Fitting a nanobody to a PTS EIIB domain from Neiella

A binder at this site had to cover a partly nonpolar helix while also satisfying the backbone groups and charged side chains along a neighbouring strand. Burying nonpolar surface is generally favourable, but polar groups taken out of water need new partners. The site belonged to a PTS EIIB type-1 domain-containing protein from Neiella, and the binder was a nanobody.

Target sequence: MNEQDINAMISQLGGKSNINSVMACATNRLRFTLEQDEELDVQALTKLPCVNAVMQPQTKVVHLLLNEDASPWAAKLIAQLDN

Starting nanobody: DVQLVESGGGLVQAGGSLRLSCAASGFTIRNFFEYWGRQAPGKGREWVSGIIPSSGVPAYASSVKGRFTISRDNAKNTLYLQMNNLKPEDTALYYCVKIRSANGGIYNRRRTISYWGQGTQVTVSS

Predicted complex (target, then binder):
Amino acid sequence: MNEQDINAMISQLGGKSNINSVMACATNRLRFTLEQDEELDVQALTKLPCVNAVMQPQTKVVHLLLNEDASPWAAKLIAQLDN
Amino acid sequence: DVQLVESGGGLVQAGGSLRLSCAASGFTIRNFFEYWGRQAPGKGREWVSGIIPSSGVPAYASSVKGRFTISRDNAKNTLYLQMNNLKPEDTALYYCVKIRSANGGIYNRRRTISYWGQGTQVTVSS
């Protein structure tokens, strides 16, 4: 996990202003809620090095399955989003 | 009133160690995401290390991983950063941040309040 990967993830989710909430909801899973999802590029998210799969179980809710623990990712994401 | 007070900074030679403390008063440490940041002279702020309450698993910036250790003492309401094998590029003002979480570990942009300490200076001489 590096800062470039964090910034790419935020960008592909529509930027800081589009991300309403973040949670590490399982060992390797991040759950996001978004302001809008009409321009969401699932293929671009799937191509991120840390991402194994992308799921959208409902409108404006996106899950990223990671290839590593989600808690360190959530910690850094939260710091970046609150900045 | 919520206050965060950092301490433990100072001047140290390269290869040395320091332990930073962030003492919090006016609230409990539950329901907070916590991290250490730093700002070198003339540089932007850099995230260093953080802990989230749901798992307690720490995270580190790649530049410090393996050298720094973040920890908490809940009884003292204090966040620590053990810094080993310090390098001149670690020279910065180090500050702690506590971010109020919502609903048991969920960061919510619209309900978040963050508290910042004034920082403690770390200077590493070559």

All structures and outcomes described here were computed, and they remain plausible predictions that no measurement has verified. Residues are numbered sequentially along each chain, without an antibody numbering scheme.

At the start, the nanobody's first two binding loops, CDR1 and CDR2, lay against the target helix running from Ser71 to Asp82. Its long CDR3 loop reached across to pair backbones with target Asn20 and Val22. Each trial made substitutions in the best design so far, the incumbent, and was judged against it.

Trial 1 changed binder Tyr35 to Leu, Ile52 to Leu and Arg109 to Thr. Tyr35 and Ile52 had rested on the target helix, while Arg109 had hydrogen-bonded to target Asn20 and the backbone of Ser17 and Ile19. Relative to the incumbent, predicted binding deteriorated. The variant could not be placed reliably. Threonine was probably too short to replace arginine's hydrogen bonds, although either leucine might have contributed.

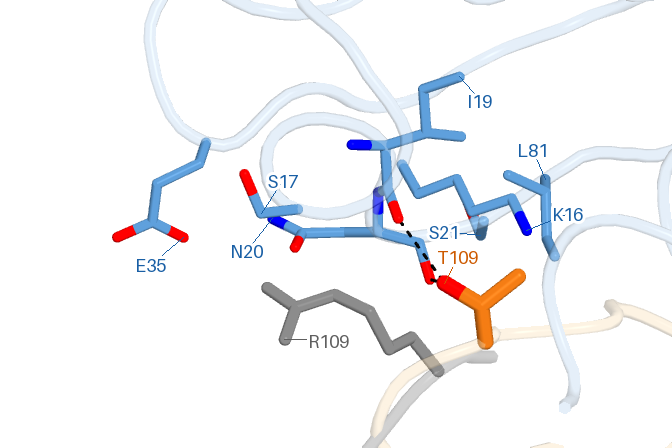
Arg109 to Thr near target Ser17, Ile19, Asn20 and Glu35, with the old side chain gray, the new one orange and target residues blue. Only one of the repeated predictions is pictured each time, with dashes for its possible hydrogen bonds; only those that persist from model to model count as bonds in the text.

Trial 2 changed Ser55 to Thr, Ile106 to Gln and Arg110 to Gly. The old residues had, respectively, hydrogen-bonded to target Ser71, leaned on Met23 and formed a salt bridge with Glu35. This form of the binder was predicted to grip the target less tightly. No dependable arrangement emerged, so the loss could not be traced to any one of the altered contacts.

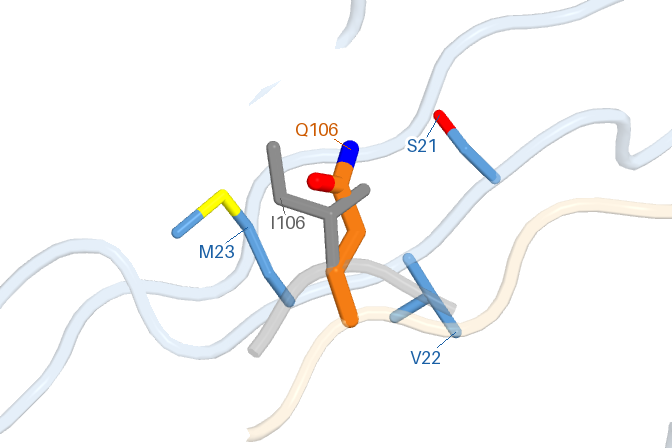
Ile106 to Gln beside target Ser21, Val22 and Met23.

Trial 3 changed Gly50 to Trp, Ile99 to Arg and Arg109 to Tyr. Gly50 had grazed target Ala75, Ile99 had lain against Asp82, and Arg109 had held the region around Asn20. In this variant, modelled recognition of the target was poorer. Its position was uncertain, but tryptophan may have crowded the helix, and tyrosine was unlikely to reproduce arginine's hydrogen bonding.

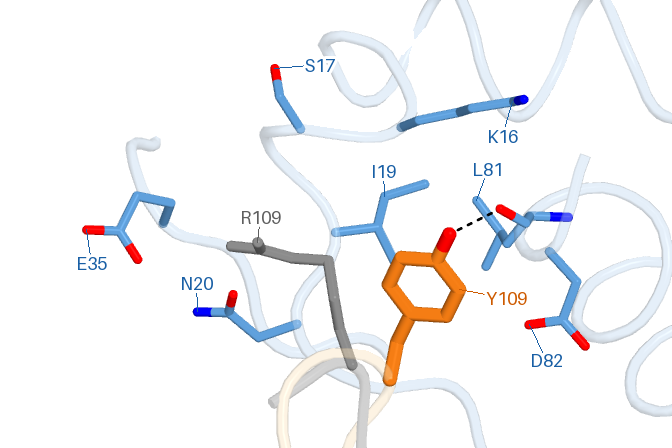
Arg109 to Tyr near target Ser17, Ile19, Asn20 and Glu35.

Trial 4 changed Phe33 to Leu in CDR1 and Ile106 to Glu in CDR3. Phe33 had touched target Ile78, and Ile106 had touched Met23. Predicted binding improved greatly, and the variant became the incumbent.

Leu33 fitted against both Ala75 and Ile78 of the target. Glu106 kept the Met23 contact and added a hydrogen bond to target Ser21 and a salt bridge to Arg31. Nearby, binder Asn108 met Ser21 and binder Arg109 paired with Glu35, while CDR2 lost the contacts made by Ser55 and Val57. Glutamate plausibly suited this mixed patch because its carbon stem could pack while its carboxylate reached polar partners. Its contribution could not be separated from that of Leu33.

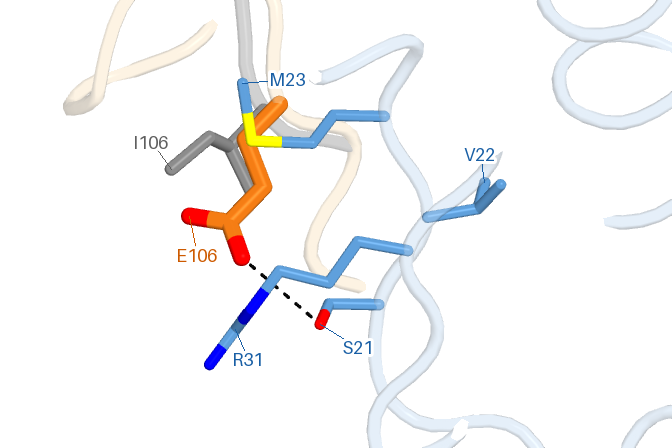
Ile106 to Glu beside target Ser21, Val22, Met23 and Arg31.

Trial 5 changed Phe32 to Tyr, Ser54 to Asn and Asn108 to Thr. Only Asn108 had made a steady contact, with target Ser21. This form was expected to grip far less tightly, and it had no well-defined position on the target. One possible cause was the branched threonine, placed between the two binder residues that paired with the target backbone.

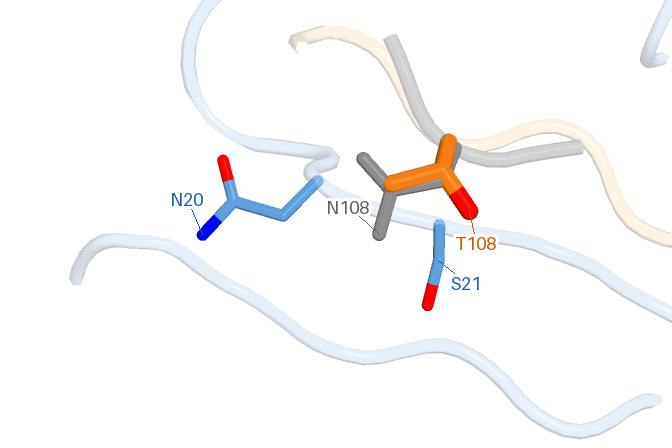
Asn108 to Thr beside target Asn20 and Ser21.

Trial 6 changed Val57 to Ala and Glu106 to Arg. Val57 no longer had a steady partner, whereas Glu106 had engaged target Ser21, Met23 and Arg31. Computed recognition was much poorer. The new contacts could not be read with confidence, but charge reversal was the likeliest explanation, since it would put a positive side chain beside the target's Arg31.

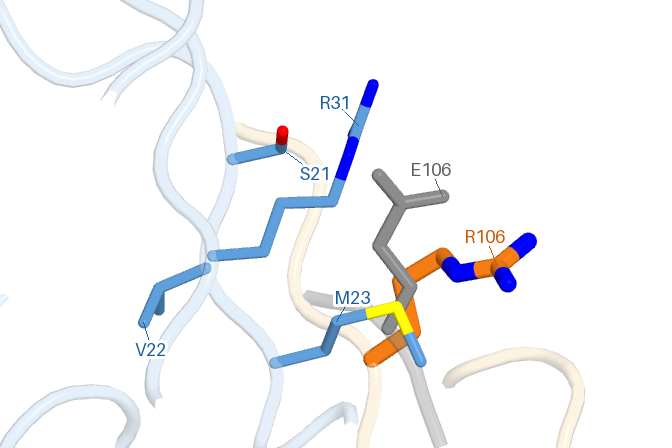
Glu106 to Arg near target Ser21, Met23 and Arg31.

Trial 7 changed Glu106 to Tyr, Tyr107 to Val and Arg109 to Ser. Glu106 and Arg109 had formed salt bridges with target Arg31 and Glu35, and Tyr107 had nestled among Val22, Ile78, Leu81 and Asp82. Against the incumbent, predicted binding deteriorated sharply, with no trustworthy placement. Removing both charges along with the ring at 107 probably stripped CDR3 of much of its hold.

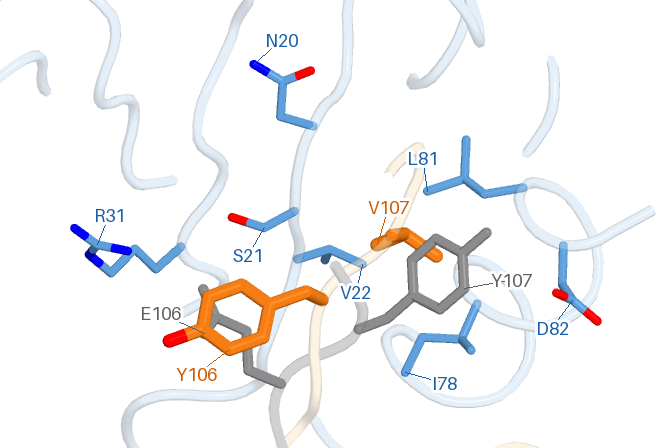
Tyr107 to Val and Glu106 to Tyr, overlaid on the incumbent's pose near target Val22, Arg31, Ile78 and Leu81.

Trial 8 changed Phe32 to Tyr, Val97 to Ile and Asn108 to Ser. Phe32 had lacked a lasting contact, Val97 had brushed target Asp82, and Asn108 had rested on Ser21. The modelled grip was far weaker, and the bound geometry was unresolved. Serine is unbranched, so if position 108 was responsible both here and in trial 5, losing asparagine mattered more than gaining a branch.

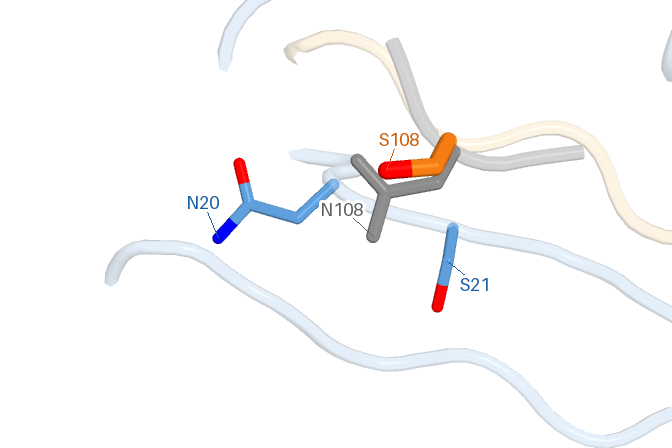
Asn108 to Ser beside target Asn20 and Ser21.

Trial 9 changed Ile52 to Leu and Asn108 to Thr. Ile52 had contacted target Ser71 and Ala75, and Asn108 had contacted Ser21. Predicted recognition was poorer. Leu52 kept its helix contacts and added Ala74, but Thr108 only skimmed target Asn20 and Ser21. That pointed toward position 108, where asparagine may have fitted the strand better or supported the loop's shape.

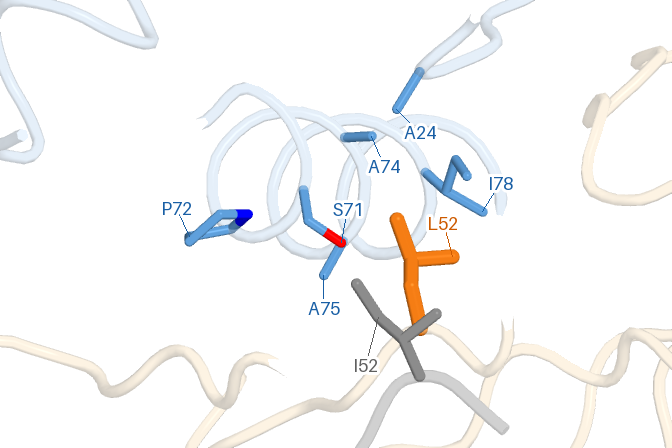
Ile52 to Leu near target Ser71, Pro72, Ala74 and Ala75.

Trial 10 changed Tyr35 to Phe, Tyr107 to Val and Arg110 to Gly. Tyr35 had covered target Ala79, Tyr107 had spanned strand and helix, and Arg110 had paired with Glu35. Computed binding deteriorated greatly, and no reliable complex was obtained. Valine probably could not fill the space left by Tyr107, though the other substitutions were not cleared.

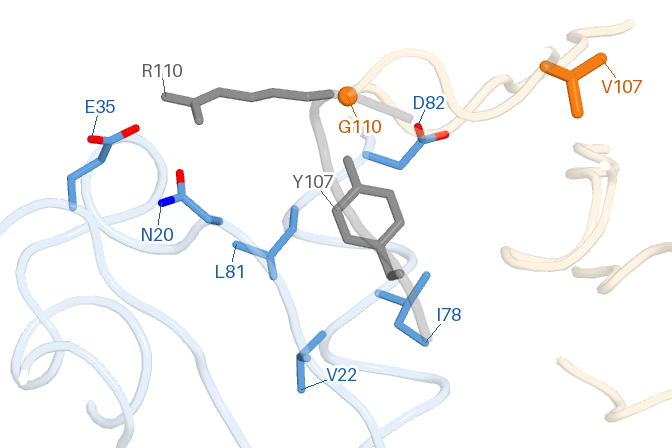
Tyr107 to Val and Arg110 to Gly, overlaid on the incumbent's pose near target Val22, Glu35, Ile78 and Leu81.

Trial 11 changed Val57 to Ser and Gly105 to Leu. Val57 had made no steady contact, and Gly105 had lightly touched target Val22 and Met23. This form was predicted to grip about as tightly, so the incumbent stayed. Leu105 formed a backbone hydrogen bond with target Ala24 and lay against Ser71 and Ala74. Losses elsewhere, including the hydrogen bond from binder Glu106 to Ser21, may have cancelled those gains.

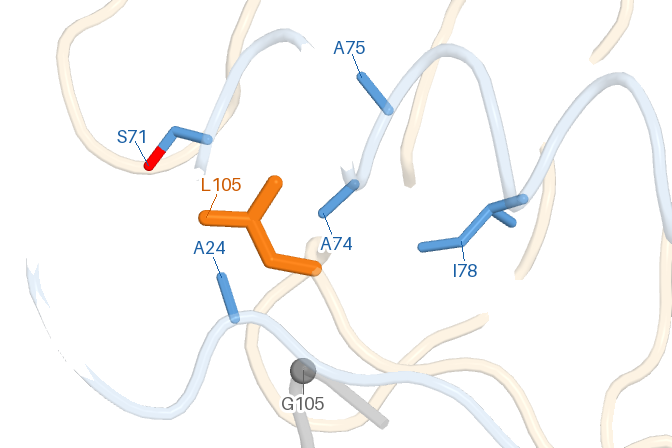
Gly105 to Leu near target Ala24, Ser71 and Ala74.

Trial 12 changed Leu33 to Ile, Asn108 to Glu and Ser114 to Asp. Leu33 had sat on target Ala75 and Ile78, Asn108 had met Ser21, and Ser114 had hydrogen-bonded to Asp82. Modelled recognition was far poorer, with no settled orientation. Besides losing Asn108, the variant put an acid where it would face the target's Asp82, a likely source of repulsion.

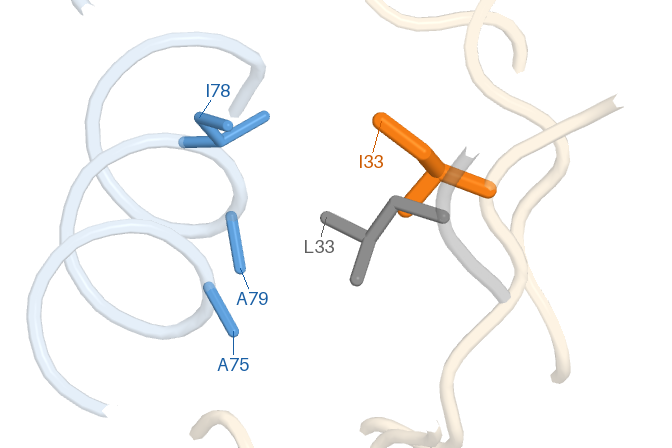
Leu33 to Ile, overlaid on the incumbent's pose beside target Ala75, Ile78 and Ala79.

Trial 13 changed Val57 to Ser, Arg100 to Val and Ser101 to Leu. None of the old residues had touched the target consistently. Predicted binding improved greatly, and all three substitutions passed into the new incumbent.

Leu101 now pressed against target Ile78, as did binder Ile99. In CDR2, Ser54 gained a hydrogen bond to target Ser71, and Ile52 traded Ala75 for Pro72. Fuller burial of the nonpolar Ile78 was a reasonable explanation. Ser57 and Val100 made no steady contacts, but they could have helped by altering loop shape.

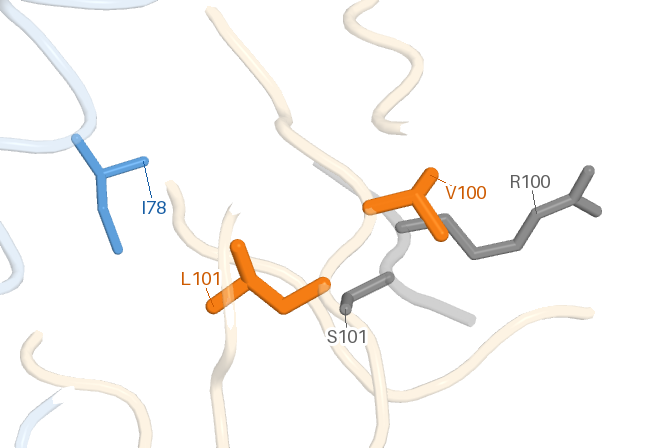
Ser101 to Leu and Arg100 to Val, with target Ile78.

Trial 14 changed Phe32 to Tyr, Gly105 to Leu and Thr112 to Ser. Gly105 had grazed target Val22, Met23 and Ile78, and the others had no regular partners. This form was predicted to grip more tightly and became the incumbent. The contacts were essentially unchanged and did not explain the gain. Tyr32 was evidently tolerated here, which strengthened the suspicion against the Asn108 substitutions in trials 5 and 8.

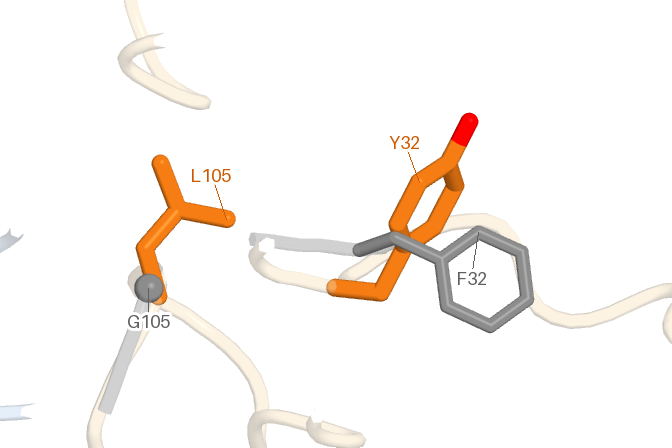
Gly105 to Leu and Phe32 to Tyr, with no target residue close enough to be drawn.

Trial 15 changed Ser54 to His, Tyr107 to Thr and Asn108 to Thr. Ser54 had bonded to target Ser71, Tyr107 had lain among Val22, Ile78, Leu81 and Asp82, and Asn108 had touched Ser21. Computed recognition was much poorer.

Thr107 kept the backbone bond to Val22 but packed only against Ile78. His54 found no steady partner, Thr108 scarcely reached the strand, and binder Glu106 let go of Ser21. New contacts from Leu105 did not compensate. The result suggested that backbone pairing needed the support of the surrounding side chains.

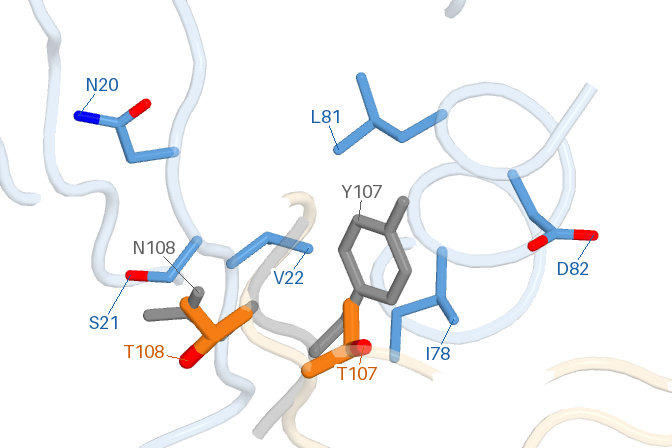
Tyr107 to Thr and Asn108 to Thr near target Ser21, Val22, Ile78, Leu81 and Asp82.

Trial 16 changed Ile29 to Phe, Ile52 to Leu and Arg110 to Gly. Ile29 had no stable contact, Ile52 had rested on target Ser71 and Pro72, and Arg110 had paired with Glu35. Predicted binding remained about the same, and the incumbent was kept. Leu52 only brushed the helix, and the Arg110 salt bridge vanished, as did contacts from binder Arg45, Ser54 and Asn108. In possible compensation, binder Ser57 and Ala59 met target Pro72, and Tyr107 hydrogen-bonded to the backbone of Leu81. Arg110 thus appeared dispensable, at least in this setting.

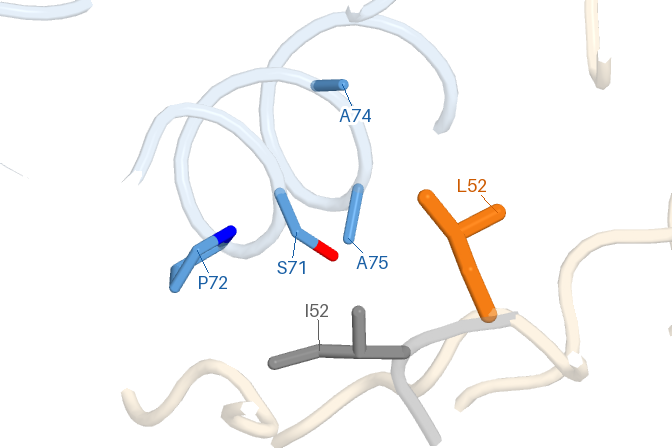
Ile52 to Leu beside target Ser71, Pro72, Ala74 and Ala75.

The best design overall came from trial 14. It carried Phe32 to Tyr, Phe33 to Leu, Val57 to Ser, Arg100 to Val, Ser101 to Leu, Gly105 to Leu, Ile106 to Glu and Thr112 to Ser. Its interface was modelled with confidence, and its predicted binding was far better than that of the starting nanobody.

Final nanobody: DVQLVESGGGLVQAGGSLRLSCAASGFTIRNYLEYWGRQAPGKGREWVSGIIPSSGSPAYASSVKGRFTISRDNAKNTLYLQMNNLKPEDTALYYCVKIVLANGLEYNRRRSISYWGQGTQVTVSS

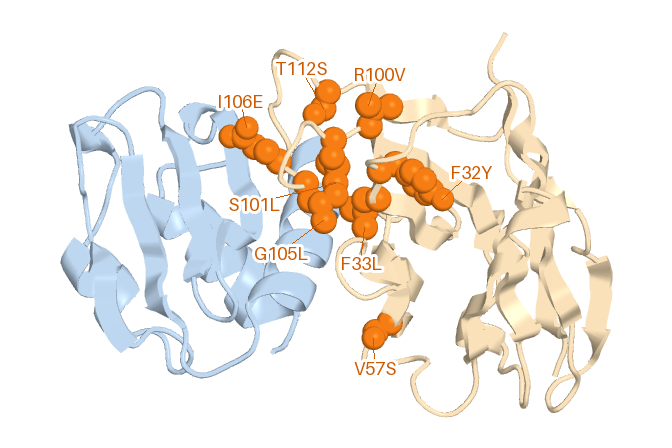
The final complex, with the target pale blue, the binder pale orange and the side chains that differ from the start as orange spheres.

The predictions favored a binder whose CDR3 paired with the target strand and matched its charges. That meant an acid at binder position 106 facing target Arg31, a large aromatic at 107 between strand and helix, asparagine at 108, and a long, positive hydrogen-bond donor at 109 reaching target Asn20 and Glu35. On the helix, they favored aliphatic side chains at binder positions 33, 99 and 101 around target Ile78, with small hydroxyl side chains at 54 and 114 for Ser71 and Asp82. They disfavored variants with a positive charge at 106, a small residue at 107, an acid at 114, or any tested replacement of Asn108 or Arg109. Because substitutions always came in groups, each of these preferences remained an inference.